Side-chain changes in a minibinder against a HEPN domain-containing protein

The site on this bacterial HEPN domain-containing protein mixes acidic and basic side chains with exposed aliphatic and aromatic ones, spread over helices and loops. A binder has to cover the nonpolar surface while compensating the charged groups that it separates from water. The starting design, a 68-residue minibinder, meets the site with two helices and the aspartate-rich loop between them. All structures and effects on binding described here are computed estimates, presumably reasonable but not measured.

Target sequence: MTLSAEEKKALAEYRLKKAKDIFEEAKFNFENDRYGTSVNRSYYAVLNAARALLILKGVDPVSHSGCKTMLSLHFVKPGFIDEKFIEYFKILLSRRTDVDYGDFEEINKDKAKDSLEKSYEFLTMAEKLVNEFISQLI

Starting binder sequence: QQQDDDDQQFAIFLRVIEFLLEDEDDDDDDDDDDAEEEIEDFLKYIAENYPANLARRAVKAAKALLAQ

Backbone model:
Amino acid sequence: MTLSAEEKKALAEYRLKKAKDIFEEAKFNFENDRYGTSVNRSYYAVLNAARALLILKGVDPVSHSGCKTMLSLHFVKPGFIDEKFIEYFKILLSRRTDVDYGDFEEINKDKAKDSLEKSYEFLTMAEKLVNEFISQLI
Amino acid sequence: QQQDDDDQQFAIFLRVIEFLLEDEDDDDDDDDDDAEEEIEDFLKYIAENYPANLARRAVKAAKALLAQ
Repeated sequence: MTLSAEEKKALAEYRLKKAKDIFEEAKFNFENDRYGTSVNRSYYAVLNAARALLILKGVDPVSHSGCKTMLSLHFVKPGFIDEKFIEYFKILLSRRTDVDYGDFEEINKDKAKDSLEKSYEFLTMAEKLVNEFISQLI
Repeated sequence: QQQDDDDQQFAIFLRVIEFLLEDEDDDDDDDDDDAEEEIEDFLKYIAENYPANLARRAVKAAKALLAQ
């Protein structure tokens, strides 16, 4: 770990903004009936929000599965976030895998809408928590 | 006073760019994660949220680091 508190803050704020921008892409694609793309963007919005939280704990995993594990260890186990958000991460990752490498079920509107709603809830949680942790760092 | 704050902010940006470059990854996925793409995204974020002189300094520094 090599980043100062101010550097972690800057990186976390950037990742949260990127997550919000990607979420707007997910929403746009959903509204235009591009459900596979919407599912992909919903996951990546959540991944960036998760990495914003993790860097505030000084953790930056290199793999998607590592991000899920570290989110559970650093945020669920201490009681900062509800275990449901790990389940959200897992569902969204699985659907993104189906979309990107897909030898599978078609992505329908209902799955894409569910992914969009879960990603919105995750980002809402992440923004609140990022802001709380940043206020404690400064 | 203003110059001191700008220099401190630039130092933060430089450290974040260096950190992102250390995470450079030759991953075979077509996702958005490689280090150069992340640095470009970070520079765009800076340009959108900070004064133009800071953004230009960050671009120059990133180009210098990527040229190594």

Candidate 1 concerns R15K/F42Y/Y45R, and predicted binding worsens greatly. In the starting design, binder R15 in helix 1 forms a salt bridge with target E7 and a hydrogen bond to the backbone of target T2. In helix 2, F42 and Y45 lie against target Y14, and Y45 also meets target K17. The variant cannot be placed reliably, so the loss cannot be traced to one change.

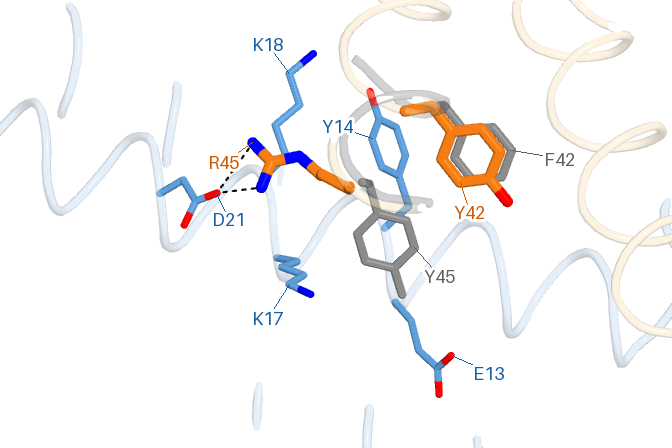
Y45R and F42Y near target E13, Y14, K17, K18 and D21, with old side chains in gray, new ones in orange and target residues in blue. Dashes in these pictures mark polar contacts in a single prediction; some don't hold up in repeat predictions, and the text doesn't count them.

Introduced alone into helix 2, Y45N gives a predicted affinity that is severely compromised. Asparagine still reaches target Y14 but loses K17. The small amide probably cannot replace a ring broad enough to cover both a tyrosine and the hydrocarbon stem of a lysine.

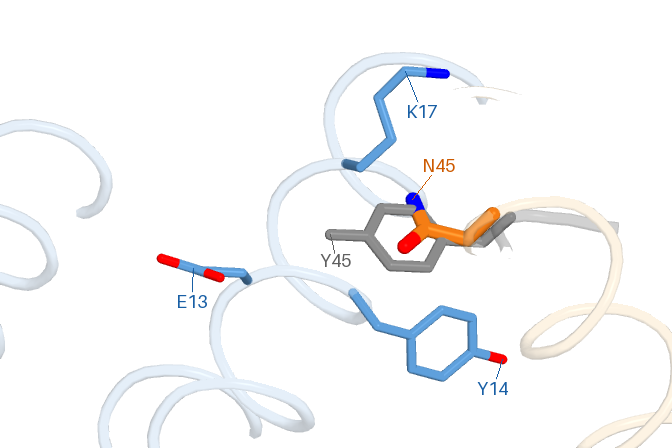
Y45N beside target E13, Y14 and K17.

I12L, in helix 1, is likely a major setback for modelled binding. Binder I12 rests against target E6 and E7, whereas the leucine variant has no dependable bound arrangement. Because the two side chains are isomers, shape appears to matter here beyond hydrophobicity.

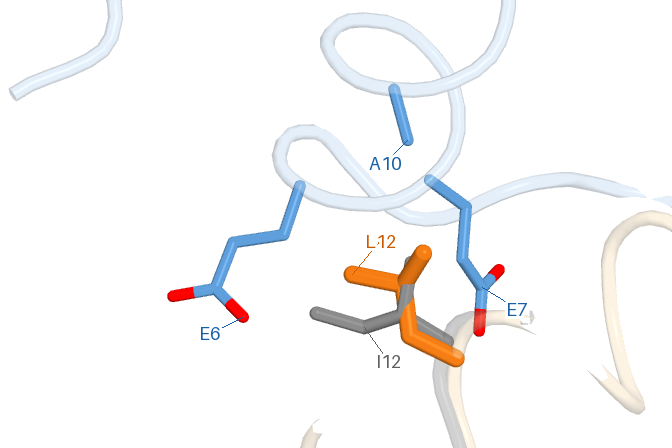
I12L beside target E6, E7 and A10.

For the R15L/V16A/D41T variant, the interface is predicted to bind far worse. The changes remove the charges that pair binder R15 with target E7 and binder D41, in helix 2, with target K18. They also shorten V16, which sits against target E7 and L11. Any of these losses could matter, and no trustworthy complex emerges to distinguish them.

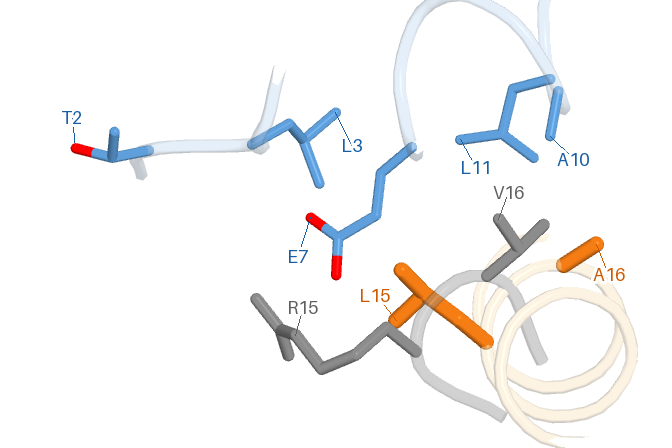
R15L and V16A near target T2, L3, E7, A10 and L11.

As for D33N/E38Q/F42L, this binder is expected to hold the target much more loosely. Binder E38, in helix 2, originally pairs with target R51 and both touches and hydrogen-bonds to target Y14. Glutamine keeps only the bond from its backbone to Y14. Binder L42 still meets that tyrosine, and loop position 33, previously without a steady partner, grazes target H64. The lost interactions at position 38 are a plausible cause, although that change is not isolated.

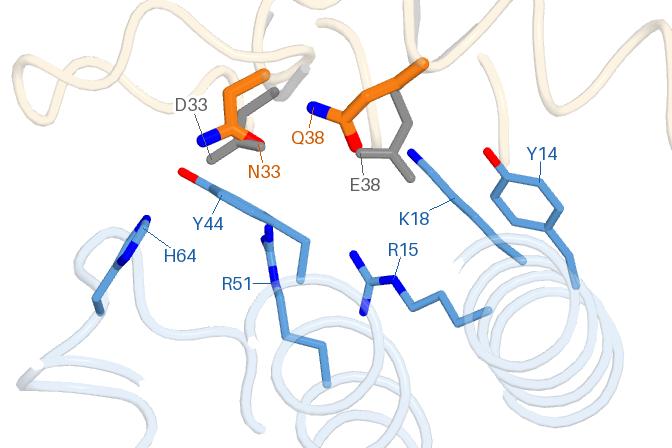
E38Q and D33N near target Y14, R15, K18, Y44, R51 and H64.

Candidate 6 concerns L20W/D29Y/D33N, and predicted binding worsens. Binder L20 only brushes target L11 and R15, while tryptophan settles against L11 and Y14. In the loop, Y29 trades a salt bridge with target R96 for contact with L47, R51 and V62 through H64, plus hydrogen bonds to the target backbone. Binder N33 skims target K18, and D27 and D28 gain contacts. However, binder V16 loses target E7 and L11, and binder F19 loses target I55, suggesting that the gains come at the expense of the seating of helix 1.

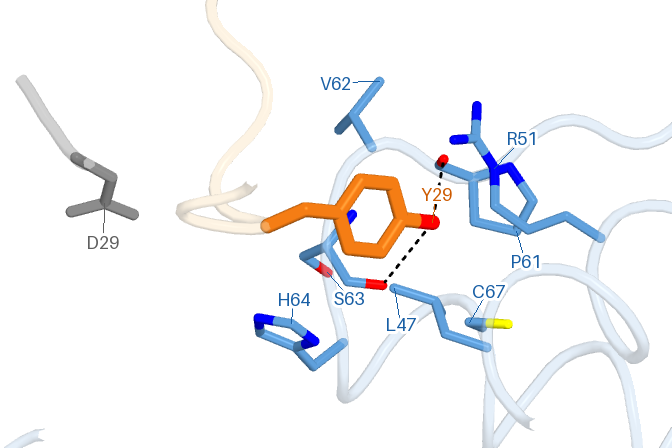
D29Y near target L47, R51, P61 through H64 and C67, with the old binder laid onto the new pose.

Introduced together, F19H/D32L/D41P give a computed affinity that is reduced. Binder F19, in helix 1, covers target L3, L11, I55 and D60; histidine hydrogen-bonds to D60 but gives up L11 and I55. Proline at binder position 41 loses the salt bridge to target K18, scarcely reaches Y14 and may distort helix 2. The binder shifts, its previously unengaged position 32 lodges around target L47 and V62, and binder D30 gains hydrogen bonds, while the E38 side chain leaves target Y14. New loop contacts again seem not to repay losses on the helices.

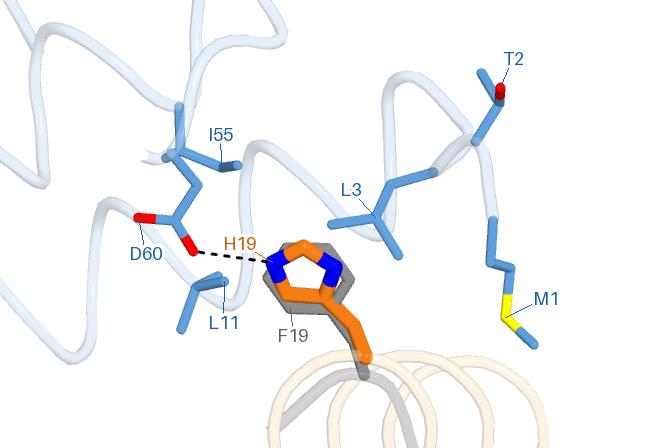
F19H near target M1, T2, L3, L11, I55 and D60.

R15W/V16Y/D23G, all in helix 1, is predicted to be a large setback. Glycine removes an acid that lies near target D60, but it also tends to destabilize helices. The bulky rings replace the arginine paired with target E7 and the valine fitted against E7 and L11. Crowding is possible, but the complex is too uncertain to show it.

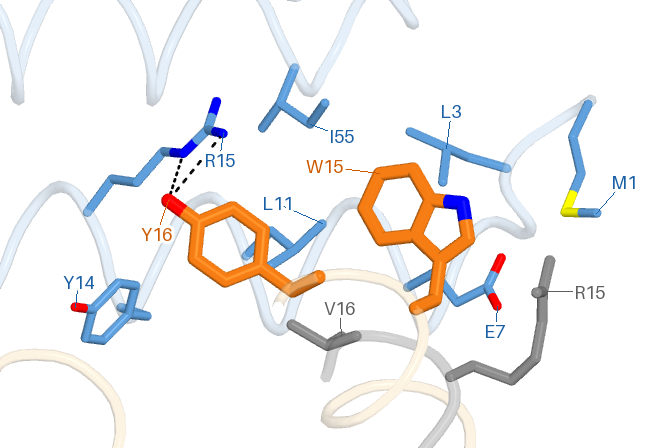
R15W and V16Y near target M1, L3, E7, L11, Y14, R15 and I55.

For the Y45V variant, the modelled interface binds far worse. No reliable placement replaces the one in which the tyrosine covers target Y14 and K17. Taken with Y45N, this suggests that a short side chain is inadequate here, whether polar or nonpolar.

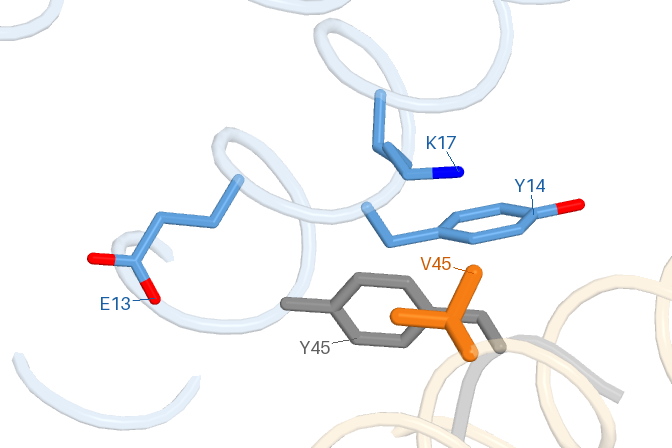
Y45V beside target E13, Y14 and K17.

With I12E, the binder is expected to hold the target far more loosely. Its bound position is unresolved, but a carboxylate where isoleucine meets target E6 and E7 would presumably be repelled. Charge need not be the whole explanation, since neutral leucine also fares badly. The starting sequence remains the best design so far.

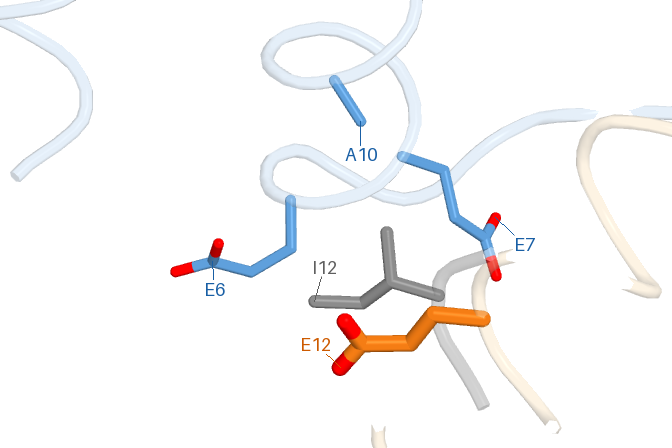
I12E beside target E6, E7 and A10.

Candidate 11 concerns the loop change D30A, and predicted binding improves. Neither aspartate nor alanine makes lasting contact with the target, but nearby binder D32 now rests against target H64. The benefit therefore seems indirect: removing a charge from a crowded acidic run may let the loop settle differently. D30A is carried forward in the best design so far.

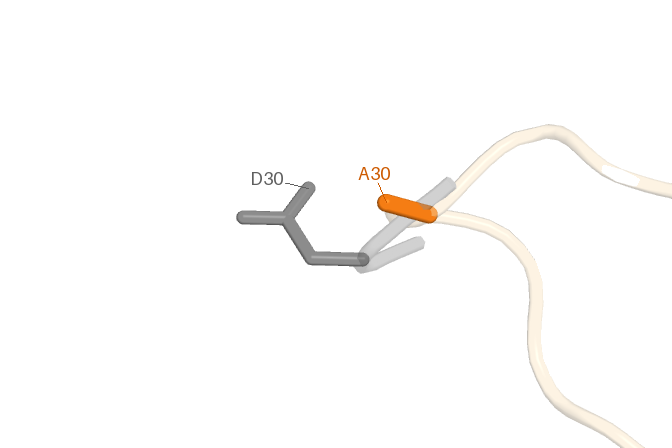
D30A, with no target residue close enough to be drawn.

Introduced into this design, D23L/D31L/D41L give a predicted affinity that is sharply reduced. The leucines abolish salt bridges to target R51, R96 and K18, respectively. Binder L31 leaves target N40 and Y44 for the patch around L47, V62 and C67, while L41 stays on target Y14. Binder D29 and D32 switch partners, and F19 loses target I55. The added nonpolar contact apparently cannot offset the lost charge pairs and the rearrangement.

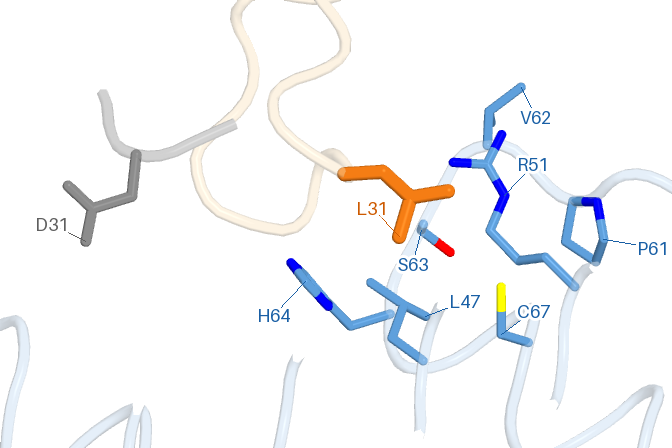
D31L near target L47, R51, P61 through H64 and C67, with the old binder laid onto the new pose.

V16A/E38L/E48K is likely a severe setback for computed binding. In the best design so far, binder E38 hydrogen-bonds to target Y14 and pairs with K18; leucine does neither and only grazes them. Binder A16 keeps target L11 but loses E7. In helix 2, E48K exchanges one like-charged neighbor, target D21, for another, K17. New contacts from binder L20 to target L11 and from binder D41 to target Y14 evidently do not compensate.

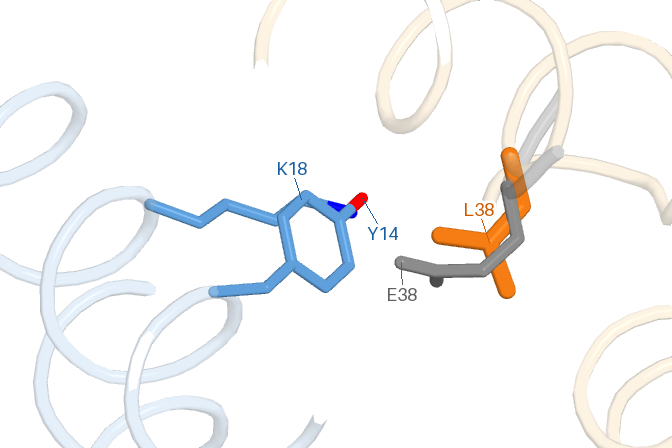
E38L beside target Y14 and K18.

For the E22Q/D25E/D32N variant, the interface is predicted to bind about as well as before. Binder positions 22 and 25 remain in marginal contact with target M1 and V62, respectively. Binder N32 loses the aspartate's hydrogen bonds to target Y44 and H64 and its packing against H64. The contacts do not explain why this costs so little, and the result casts doubt on H64 as the source of the D30A gain. These changes are not kept.

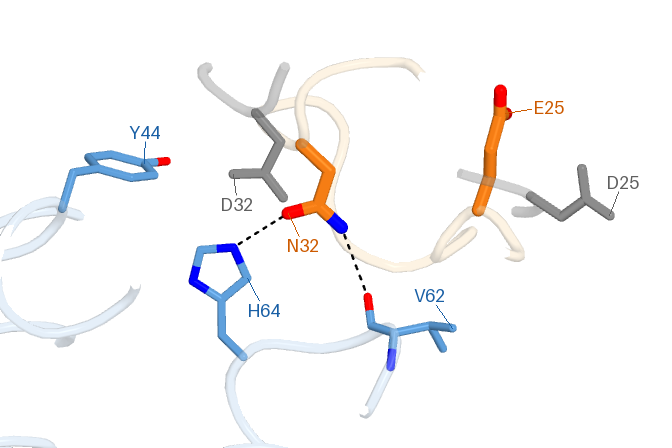
D32N and D25E near target Y44, V62 and H64.

As for E18S/F19Y/E38D, this binder is expected to hold the target more tightly. Binder S18, in helix 1, touches target M1 as the glutamate does. Y19 keeps the ring against target M1, L3 and L11 and, although it loses I55, adds a hydrogen bond to D60. Binder D38 no longer packs against target Y14 but preserves the hydrogen bonds to it and the salt bridge with K18. Tyrosine may suit position 19 by offering the polar bond seen with histidine without giving up target L11, though no change is tested alone. All three are carried forward.

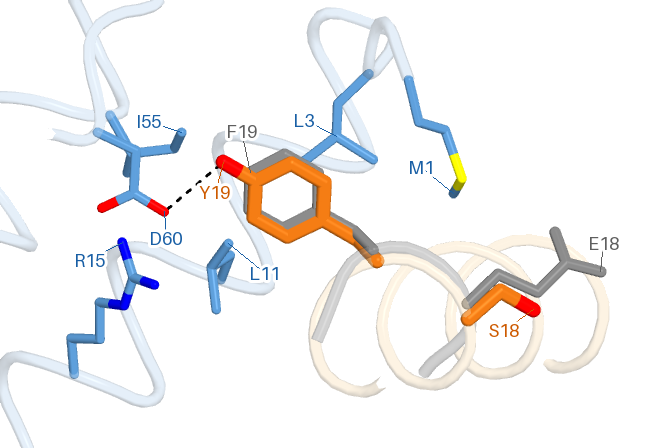
F19Y and E18S near target M1, L3, L11, R15, I55 and D60.

Candidate 16 concerns Q8R/S18K/D29G, and predicted binding holds roughly steady. Binder position 8, previously unengaged in helix 1, gains a salt bridge with target E6, and position 18 stays against target M1. Glycine gives up the salt bridge with target R96, merely brushing R96 and Y101, but also removes a charge close to target D100. Binder D26 gains target S63, and binder D32 shifts its packing from target H64 to Y44. Gains and losses may cancel, and the changes are not kept.

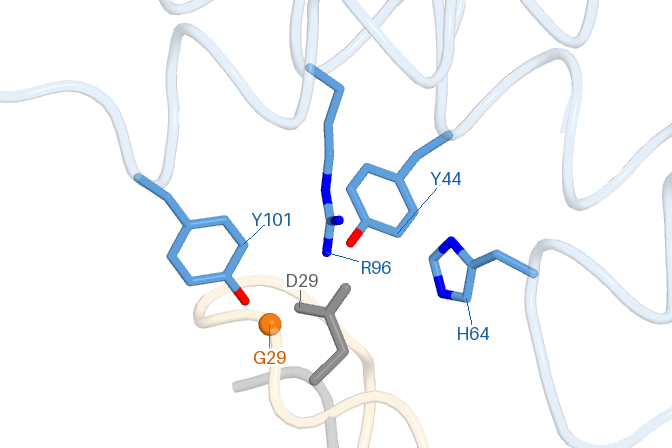
D29G near target Y44, H64, R96 and Y101.

The best design overall carries E18S/F19Y/D30A/E38D and is predicted to bind far better than the starting design, with a confidently modelled interface.

Final binder sequence: QQQDDDDQQFAIFLRVISYLLEDEDDDDDADDDDAEEDIEDFLKYIAENYPANLARRAVKAAKALLAQ

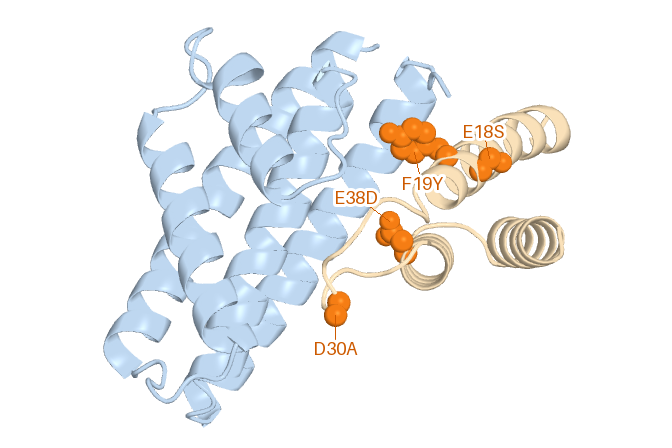
The whole final complex, with the target in pale blue, the binder in pale orange and the side chains changed by E18S/F19Y/D30A/E38D as orange spheres.

The predictions favor a binder anchored by both helices. On helix 1, they favor isoleucine at 12 against target E6 and E7, arginine at 15 to pair with E7, and a compact valine at 16 against E7 and L11. Position 19 appears best served by a tyrosine that covers target M1, L3 and L11 while bonding to D60. On helix 2, they favor surrounding target Y14, with acids at 38 and 41 that also pair with target K18, and aromatic rings at 42 and 45. The evidence is most direct for binder I12 and Y45; the other helix preferences are inferred from combined changes.

The predictions also favor alanine over aspartate at loop position 30, and they tolerate the combinations tried at binder positions 22, 25 and 32 and at 8, 18 and 29. They disfavor leucine or glutamate at 12, short side chains at 45, and combinations that remove the arginine at 15 or the acids at 38 and 41. Large nonpolar loop residues also call for caution: each one that reaches the target patch around L47 and V62 comes with lost helix contacts and weaker predicted binding.